Student: The target is an AsnC family transcriptional regulator from Alphaproteobacteria. Its site mixes greasy side chains with charges of both signs. How does a small binder cover the former while satisfying the latter?

Target: MDRLDIRILDALQDDASLTQAELAEKVGSTPSTCIRRVNALRRGGYLEKSVFLASSRRLERRLKAIISVATNSHGANKMADLVARMLEEPAINATFGTTGDVDAIVIGNFVDLEDYHGVCERLFDNDPYIERYTTYFVVKEFKNSTRISTDELARKTSETA

Starting minibinder: MRKSRRTRRRQKRRAKRAPRLGTEALDEVNRKYDNGEITEEEFEREMTEILRQFQAAIAEIKA

A model of the two together, with the target as the first chain:
Amino acid sequence: MDRLDIRILDALQDDASLTQAELAEKVGSTPSTCIRRVNALRRGGYLEKSVFLASSRRLERRLKAIISVATNSHGANKMADLVARMLEEPAINATFGTTGDVDAIVIGNFVDLEDYHGVCERLFDNDPYIERYTTYFVVKEFKNSTRISTDELARKTSETA
Amino acid sequence: MRKSRRTRRRQKRRAKRAPRLGTEALDEVNRKYDNGEITEEEFEREMTEILRQFQAAIAEIKA
């Protein structure tokens, strides 16, 4: 890991559709070097996958919600059953087990309120394991970035020079 | 003070219709926004009001 690798990580997090020539120009290198470095970063697990980010509005899923879920116990079998159901719902994009006064945070992109209501009935309303859930509909997104800062990696790289 | 049987039936009917009525209202607000009839700020305000009314209708039967 060196400063070129960090510049490549930064550039590809901003735009993974760059051609090798475009990437090389942006990071001050050559296309053949960029190919080799990108492959090494993938093998090393620094770059996990490349995807386009689709517009939920254009795909007609125009209702975004964040749902907090509190459960009656922390039994692994009960949470695993809930997680399995959530994995089968196409509206659900992310689920997190959390600390604090709830046990999970769920993020979904729903078609509309009928879709939202139906999903909640299937996931939560008929499950006695669920103590309560609270829904926060998203009306404005201030920041929703996929970028992971390379600052700490850059600091450690300069320390070993 | 306990809610009457007539009041509980009205609340149940309102909550049952709320997802459909909310969807119809959101469809209209989205149409207005897509057609340039309202600004982004007006869209956010109308969305907020519709979603708050939905949540109020659902909360009445869970109390």
């Amino acid at each position: 890991m060196d400063r070129l690798d960090i510049r490549i990580l930064d550039a590809l997090q901003d735009d993974a559709s760059l051609t090798q020539a475009e990437l090389a120009e942006k990071v001050g290198s050559t296309p053949s070097t960029c190919i080799r470095r990108v492959n090494a970063l993938r093998r090393g697990g620094y770059l996990e996958k490349s995807v386009f980010l689709a517009s939920s509005r254009r795909l007609e899923r125009r209702l975004k919600a964040i749902i907090s879920v509190a459960t009656n116990s922390h039994g692994a079998n009960k949470m695993a059953d809930l997680v399995a159901r959530m994995l089968e719902e196409p509206a659900i994009n992310a689920t997190f087990g959390t600390t604090g006064d709830v046990d999970a945070i769920v993020i979904g992109n729903f078609v509309d309120l009928e879709d939202y209501h139906g999903v909640c009935e299937r996931l939560f309303d008929n499950d006695p394991y669920i103590e309560r859930y609270t829904t926060y509909f998203v009306v404005k997104e201030f920041k929703n970035s996929t970028r992971i800062s390379t600052d700490e990696l850059a600091r450690k790289t300069s320390e070993t020079a | 003070m306990r809610k009457s049987r007539r009041t509980r039936r009205r609340q149940k009917r309102r909550a049952k219709r709320a997802p459909r009525l909310g969807t119809e209202a959101l469809d209209e607000v989205n149409r207005k926004y897509d057609n340039g009839e309202i600004t982004e700020e007006e869209f956010e305000r109308e969305m907020t009001e519709i979603l708050r009314q939905f949540q109020a209708a659902i909360a009445e039967i869970k109390a």

Tutor: It lays two helices across the site, the first carrying binder positions 12 to 34 and the second 41 to 62 among others. All structures and binding outcomes here come from modelled complexes, not measurements.

Student: With the starting design as the reference, what about Gly22 to Ser, Asp27 to His and Phe54 to Tyr? Gly22 grazes target Leu113, Asp27 has no steady partner, and Phe54 rests on target Leu113, Tyr116 and Phe137.

Tutor: This design underperforms in silico. All three positions keep their contact patterns, and the binder even gains packing elsewhere, so the contacts don't explain it.

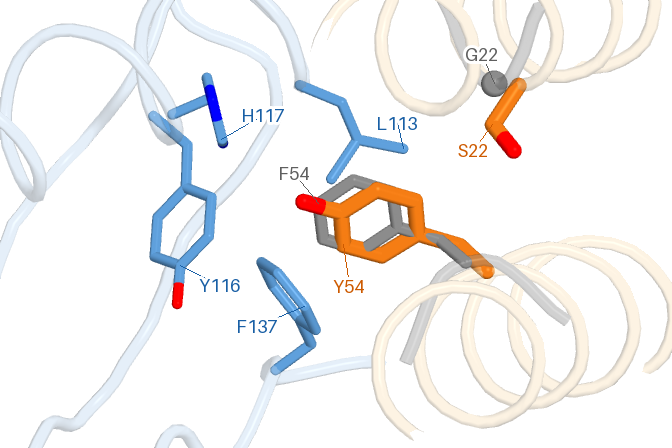
Phe54 to Tyr and Gly22 to Ser near target Leu113, Tyr116 and Phe137, with old side chains gray, new ones orange and target residues blue. Each close-up shows one of several predicted models, with close polar atoms joined by dashes; the description keeps to bonds found in a majority of the models.

Student: And Leu26 to Asn, Tyr33 to Phe, Leu51 to Ser and Gln55 to Arg? Both leucines touch target Leu113, Tyr33 lies against target Arg57, and Gln55 hydrogen-bonds to the target's Thr135 backbone.

Tutor: Predicted binding is far worse, with no reliable placement. Making two leucines polar plausibly strips the hydrophobic patch of its cover.

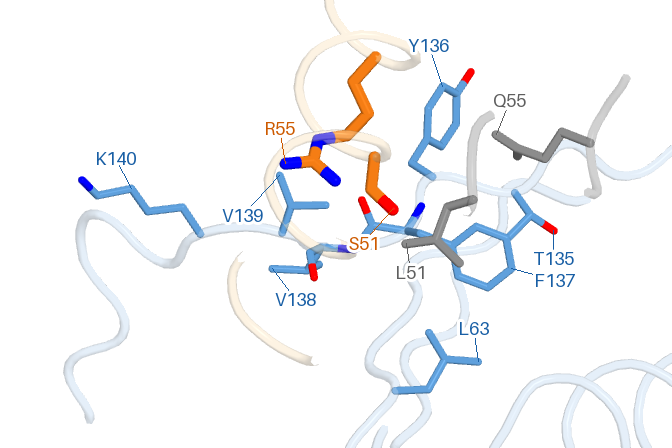
Leu51 to Ser and Gln55 to Arg, overlaid on the reference pose near target Leu63, Thr135 and Phe137.

Student: Suppose Arg20 to Phe, Leu51 to Ile and Lys62 to Glu? Arg20 brushes target Glu114, Leu51 meets target Leu63, Leu113 and Phe137, and Lys62 hydrogen-bonds to target Tyr133.

Tutor: It underperforms badly in silico, and its position is uncertain. Isoleucine branches nearer the backbone and may fit poorly, though the charge changes could also be responsible.

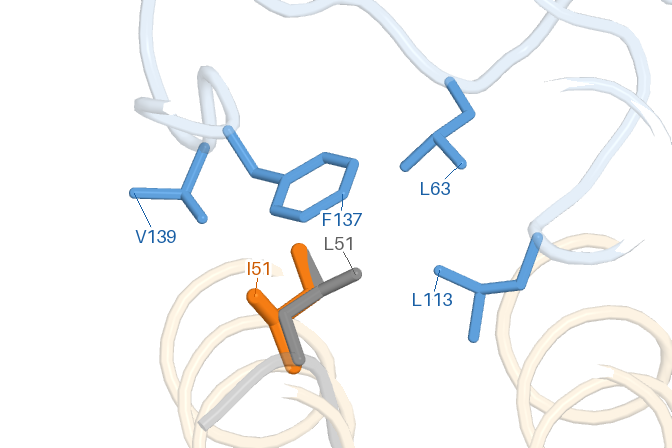
Leu51 to Ile near target Leu63, Leu113 and Phe137.

Student: What about Thr23 to Ser, Glu41 to Asp, Glu46 to Gln and Phe54 to Tyr? Thr23 touches target Asp112 and hydrogen-bonds to the Leu113 and Glu114 backbone. Neither glutamate has a steady partner, and Phe54 covers the hydrophobic patch.

Tutor: It outperforms in silico and becomes the reference, with all four substitutions. Serine's hydroxyl keeps the backbone bonds, Tyr54 keeps the ring's contacts, and binder Pro19 gains target Leu113. Tyr54 also appeared in a poorer design, so it cannot simply take the credit.

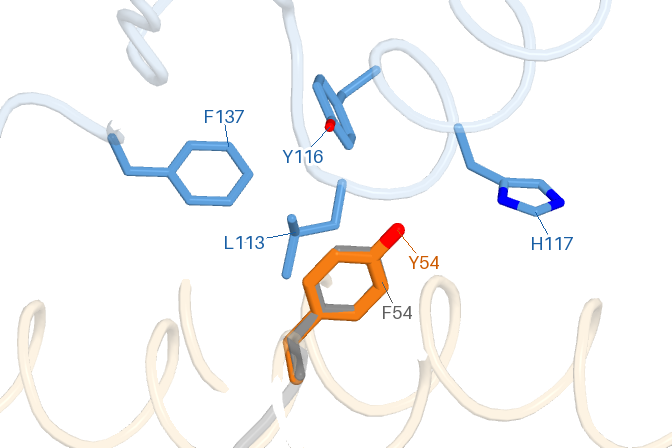
Phe54 to Tyr near target Leu113, Tyr116 and Phe137.

Student: Then Ser23 to Tyr, Met47 to Tyr and Tyr54 to Met? Ser23 makes those backbone bonds, Met47 skims target Arg62 and Val139, and Tyr54 sits on the patch.

Tutor: It is predicted to bind far worse, without a dependable pose. A bulky ring probably cannot fit where serine tucks against the backbone, and the ring at 54 is gone too.

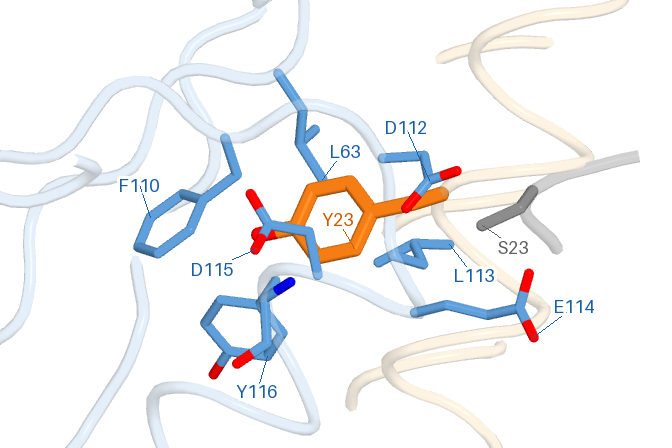
Ser23 to Tyr, overlaid on the reference pose near target Asp112, Leu113 and Glu114.

Student: How about Arg20 to Trp, Asn30 to Asp and Phe43 to Arg? Arg20 now leans on target Glu114, Asn30 hydrogen-bonds to target Arg57, and Phe43 grazes that arginine.

Tutor: Predicted binding falls sharply. Trp20 still touches Glu114, and Asp30 forms a salt bridge with Arg57, but Arg43 puts another positive charge beside it. That repulsion may outweigh the bridge.

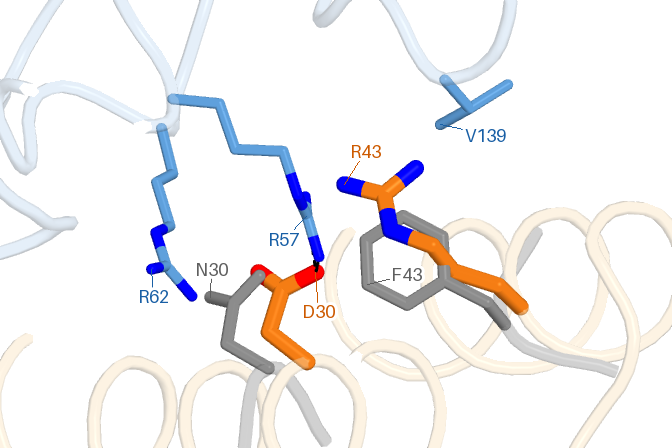
Asn30 to Asp and Phe43 to Arg near target Arg57 and Arg62.

Student: And Leu26 to Phe, Met47 to Ala and Gln55 to Ser? Leu26 contacts target Leu63 and Leu113, Met47 is marginal, and Gln55 reaches target Thr135 and Phe137.

Tutor: The design is predicted to bind worse. Phe26 adds target Arg62, but Ser55 loses the backbone bond, perhaps being too short. Binder Pro19 and Ser23 also shed packing, and binder Asp27 approaches the like-charged target Asp112.

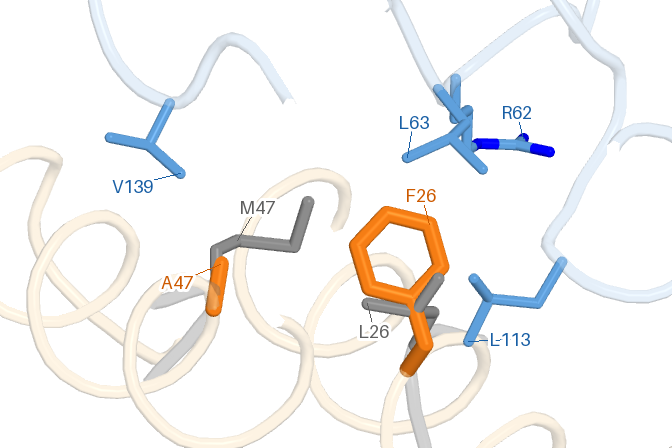
Leu26 to Phe and Met47 to Ala near target Arg62, Leu63, Leu113 and Val139.

Student: What of Pro19 to Gln, Phe43 to Met, Glu44 to Arg and Tyr54 to Val? Pro19 touches target Leu113, Glu114 and His117, Phe43 skims target Arg57, Glu44 pairs with target Lys140, and Tyr54 spans the patch.

Tutor: It underperforms by a wide margin in silico. Gln19 keeps only His117, and Val54 only Leu113. Arg44 hydrogen-bonds to the target's Val139 backbone but forfeits the salt bridge. These losses probably add up.

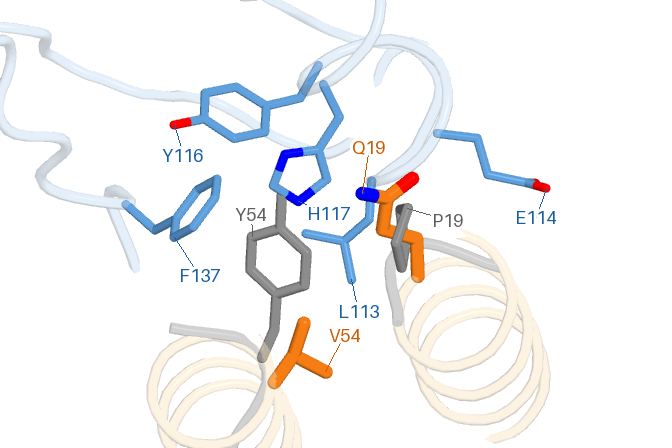
Pro19 to Gln and Tyr54 to Val near target Leu113, His117 and Phe137.

Student: Consider Ala15 to Gln, Gly22 to Tyr, Asp34 to Gln and Tyr54 to Ala. Ala15 and Gly22 brush target His117 and Leu113 respectively, Asp34 bridges target Arg57 and Arg62, and Tyr54 covers the patch.

Tutor: Far worse binding is predicted, and no clear arrangement emerges. Alanine cannot cover what a ring does, and neutral glutamine cannot form salt bridges. Either could matter.

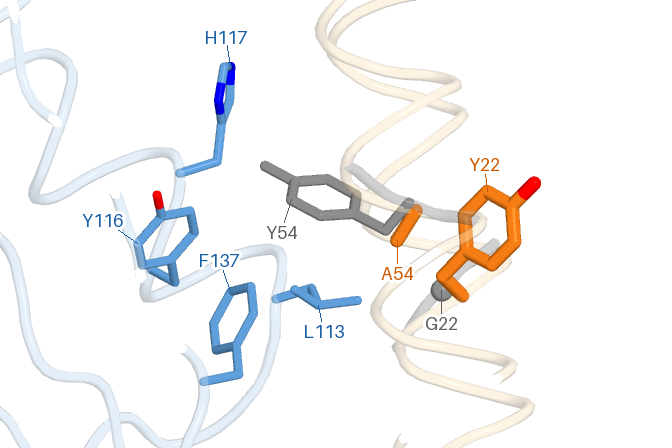
Tyr54 to Ala and Gly22 to Tyr near target Leu113, Tyr116 and Phe137.

Student: What about Pro19 to Ala, Asn30 to Leu and Glu42 to Gln? Pro19 has its three partners, Asn30 bonds to target Arg57 and touches Arg62, and Glu42 has no steady contact.

Tutor: This is predicted to bind better, and the reference takes on all three. Ala19 keeps proline's partners. Leu30 rests on Arg62, while the Arg57 hydrogen bonds and binder Tyr33's packing disappear. Alanine and leucine both favor helices, so a steadier first helix may compensate.

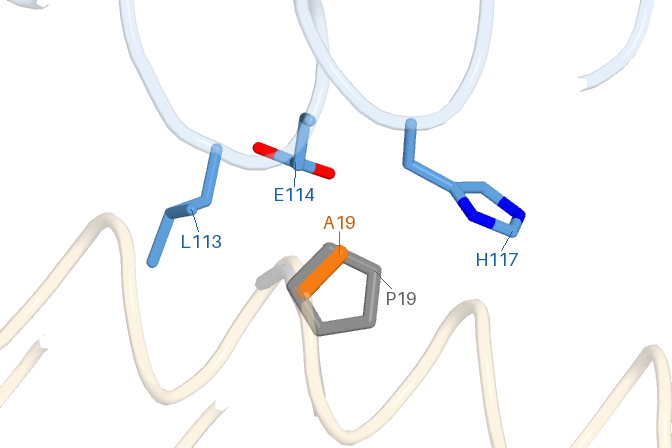
Pro19 to Ala near target Leu113, Glu114 and His117.

Student: Then Ala15 to Ser, Ala19 to Leu, Leu30 to Pro and Lys62 to Arg? The alanines meet target His117, Ala15 only faintly. Leu30 touches target Arg62, and binder Lys62 now pairs with target Asp125.

Tutor: It underperforms heavily in silico, with no trustworthy pose. Proline lacks a backbone hydrogen to donate and may disrupt the helix, while Leu19 may be too bulky.

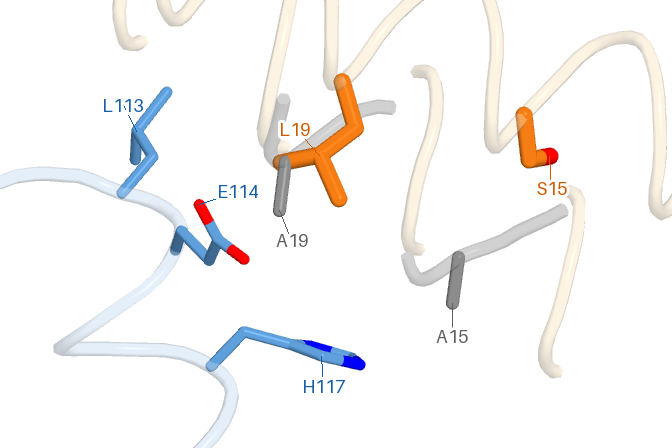
Ala19 to Leu and Ala15 to Ser near target Leu113, Glu114 and His117.

Student: And Ala19 to Gln, Asp34 to Ile, Glu44 to Asp and Met47 to Gly? Ala19 nestles against target Leu113, Glu114 and His117, both acids form salt bridges, and Met47 grazes target Val139.

Tutor: Predicted binding is much worse, and the placement is unresolved. Isoleucine cannot pair with the target's arginines, and glycine may loosen the second helix.

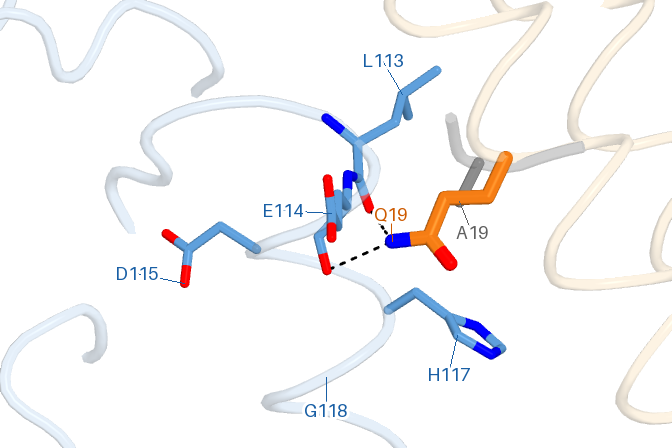
Ala19 to Gln near target Leu113, Glu114 and His117.

Student: How about Arg20 to Met, Asp34 to Leu and Tyr54 to Glu? They currently meet the target's Glu114, arginine pair and hydrophobic patch, respectively.

Tutor: This falls far below the reference in silico, without a convincing pose. The chemistry looks mismatched twice, with hydrocarbon facing charges and a charge facing hydrocarbon.

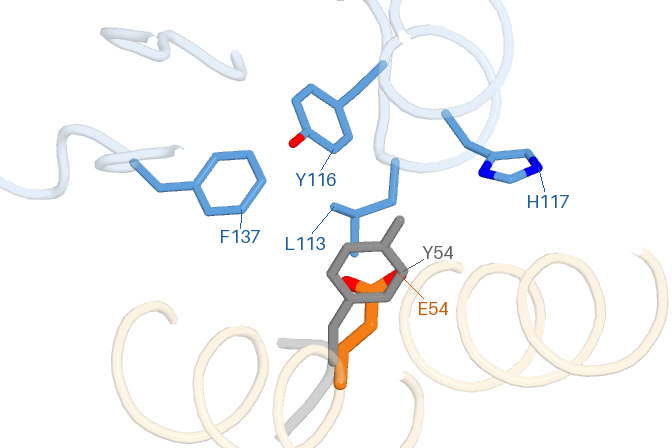
Tyr54 to Glu, overlaid on the reference pose near target Leu113, Tyr116 and Phe137.

Student: What about Lys16 to Val, Arg20 to Leu and Leu26 to Phe? Lys16 skims target His117, Arg20 touches target Glu114, and Leu26 contacts target Leu63 and Leu113.

Tutor: Predicted binding is about level, so the reference stays. Val16 and Leu20 keep the old contacts, while Phe26 trades Leu113 for target Arg62 and Asp112. Position 20 apparently needs no charge, and Phe26 alone may not explain the earlier decline.

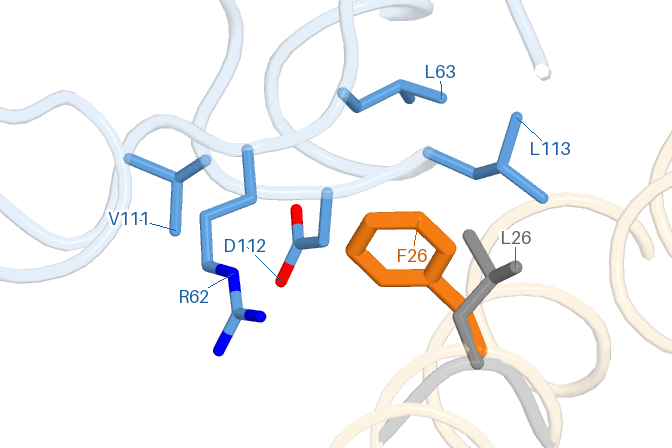
Leu26 to Phe near target Arg62, Leu63, Asp112 and Leu113.

Student: Suppose Arg20 to Pro, Gly22 to Thr, Glu44 to Ala and Leu51 to Phe? The first two adjoin target Glu114 and Leu113, Glu44 bridges target Lys140, and Leu51 fills the patch.

Tutor: It is predicted to bind far worse, with no settled position. Phe51 may crowd the patch, although the proline and the missing acid are also suspects.

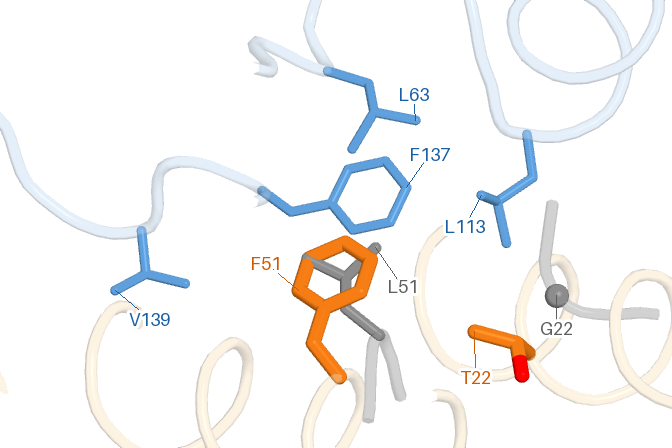
Leu51 to Phe and Gly22 to Thr near target Leu63, Leu113 and Phe137.

Student: And Lys12 to Arg, Ala19 to Leu and Thr48 to Val? Lys12 brushes target Glu121 and Asn126, Ala19 has its three partners, and Thr48 grazes target Val139.

Tutor: It underperforms greatly in silico. Arg12 has no steady contact, Val48 packs against Val139, and Leu19 keeps its partners. However, binder Arg20 loses target Glu114, and binder Ser23 loses target Asp112 and its Leu113 backbone bond. Leucine may wedge the helix away.

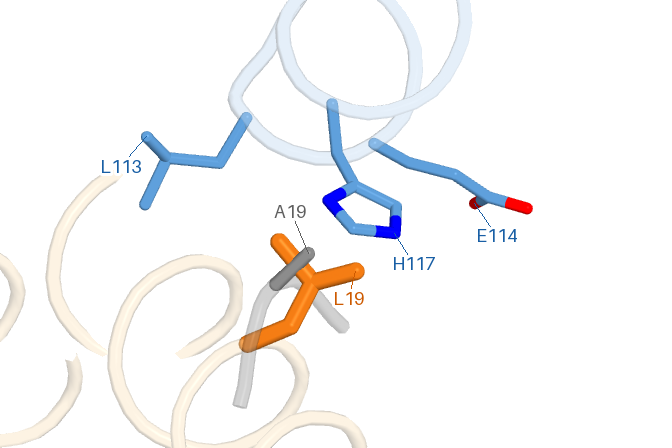
Ala19 to Leu near target Leu113, Glu114 and His117.

Student: Which design is best overall?

Tutor: The standing reference, which combines Pro19 to Ala, Thr23 to Ser, Asn30 to Leu, Glu41 to Asp, Glu42 to Gln, Glu46 to Gln and Phe54 to Tyr. It is predicted to bind far better than the start, with a confidently modelled interface.

Final sequence: MRKSRRTRRRQKRRAKRAARLGSEALDEVLRKYDNGEITEDQFERQMTEILRQYQAAIAEIKA

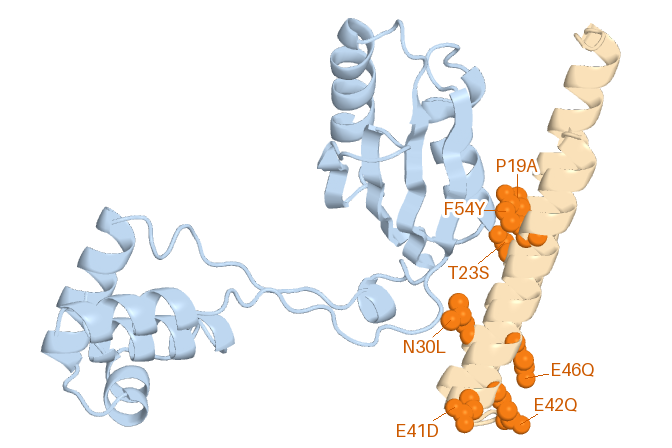
The final complex, with target pale blue, binder pale orange and substituted side chains as orange spheres.

Student: So what does this target want?

Tutor: Every design combines substitutions, so individual preferences are inferences. The predictions favor hydrophobic cover for target Leu63, Leu113, Tyr116 and Phe137, supplied by binder Leu26, Leu51 and an aromatic ring at 54. They favor small residues near the target's Leu113 and Glu114: alanine at 19 and a hydroxyl at 23 for the backbone bonds. Leu30 suits target Arg62, and Gln55 reaches the target's Thr135 backbone.

Around that core, they favor binder Asp34 for target Arg57 and Arg62, binder Glu44 for target Lys140, and binder Lys62 for target Asp125. They argue against bulk at 19 or 23, reshaping Leu51, small or charged residues at 54, positive charge beside target Arg57, and new prolines within the first helix.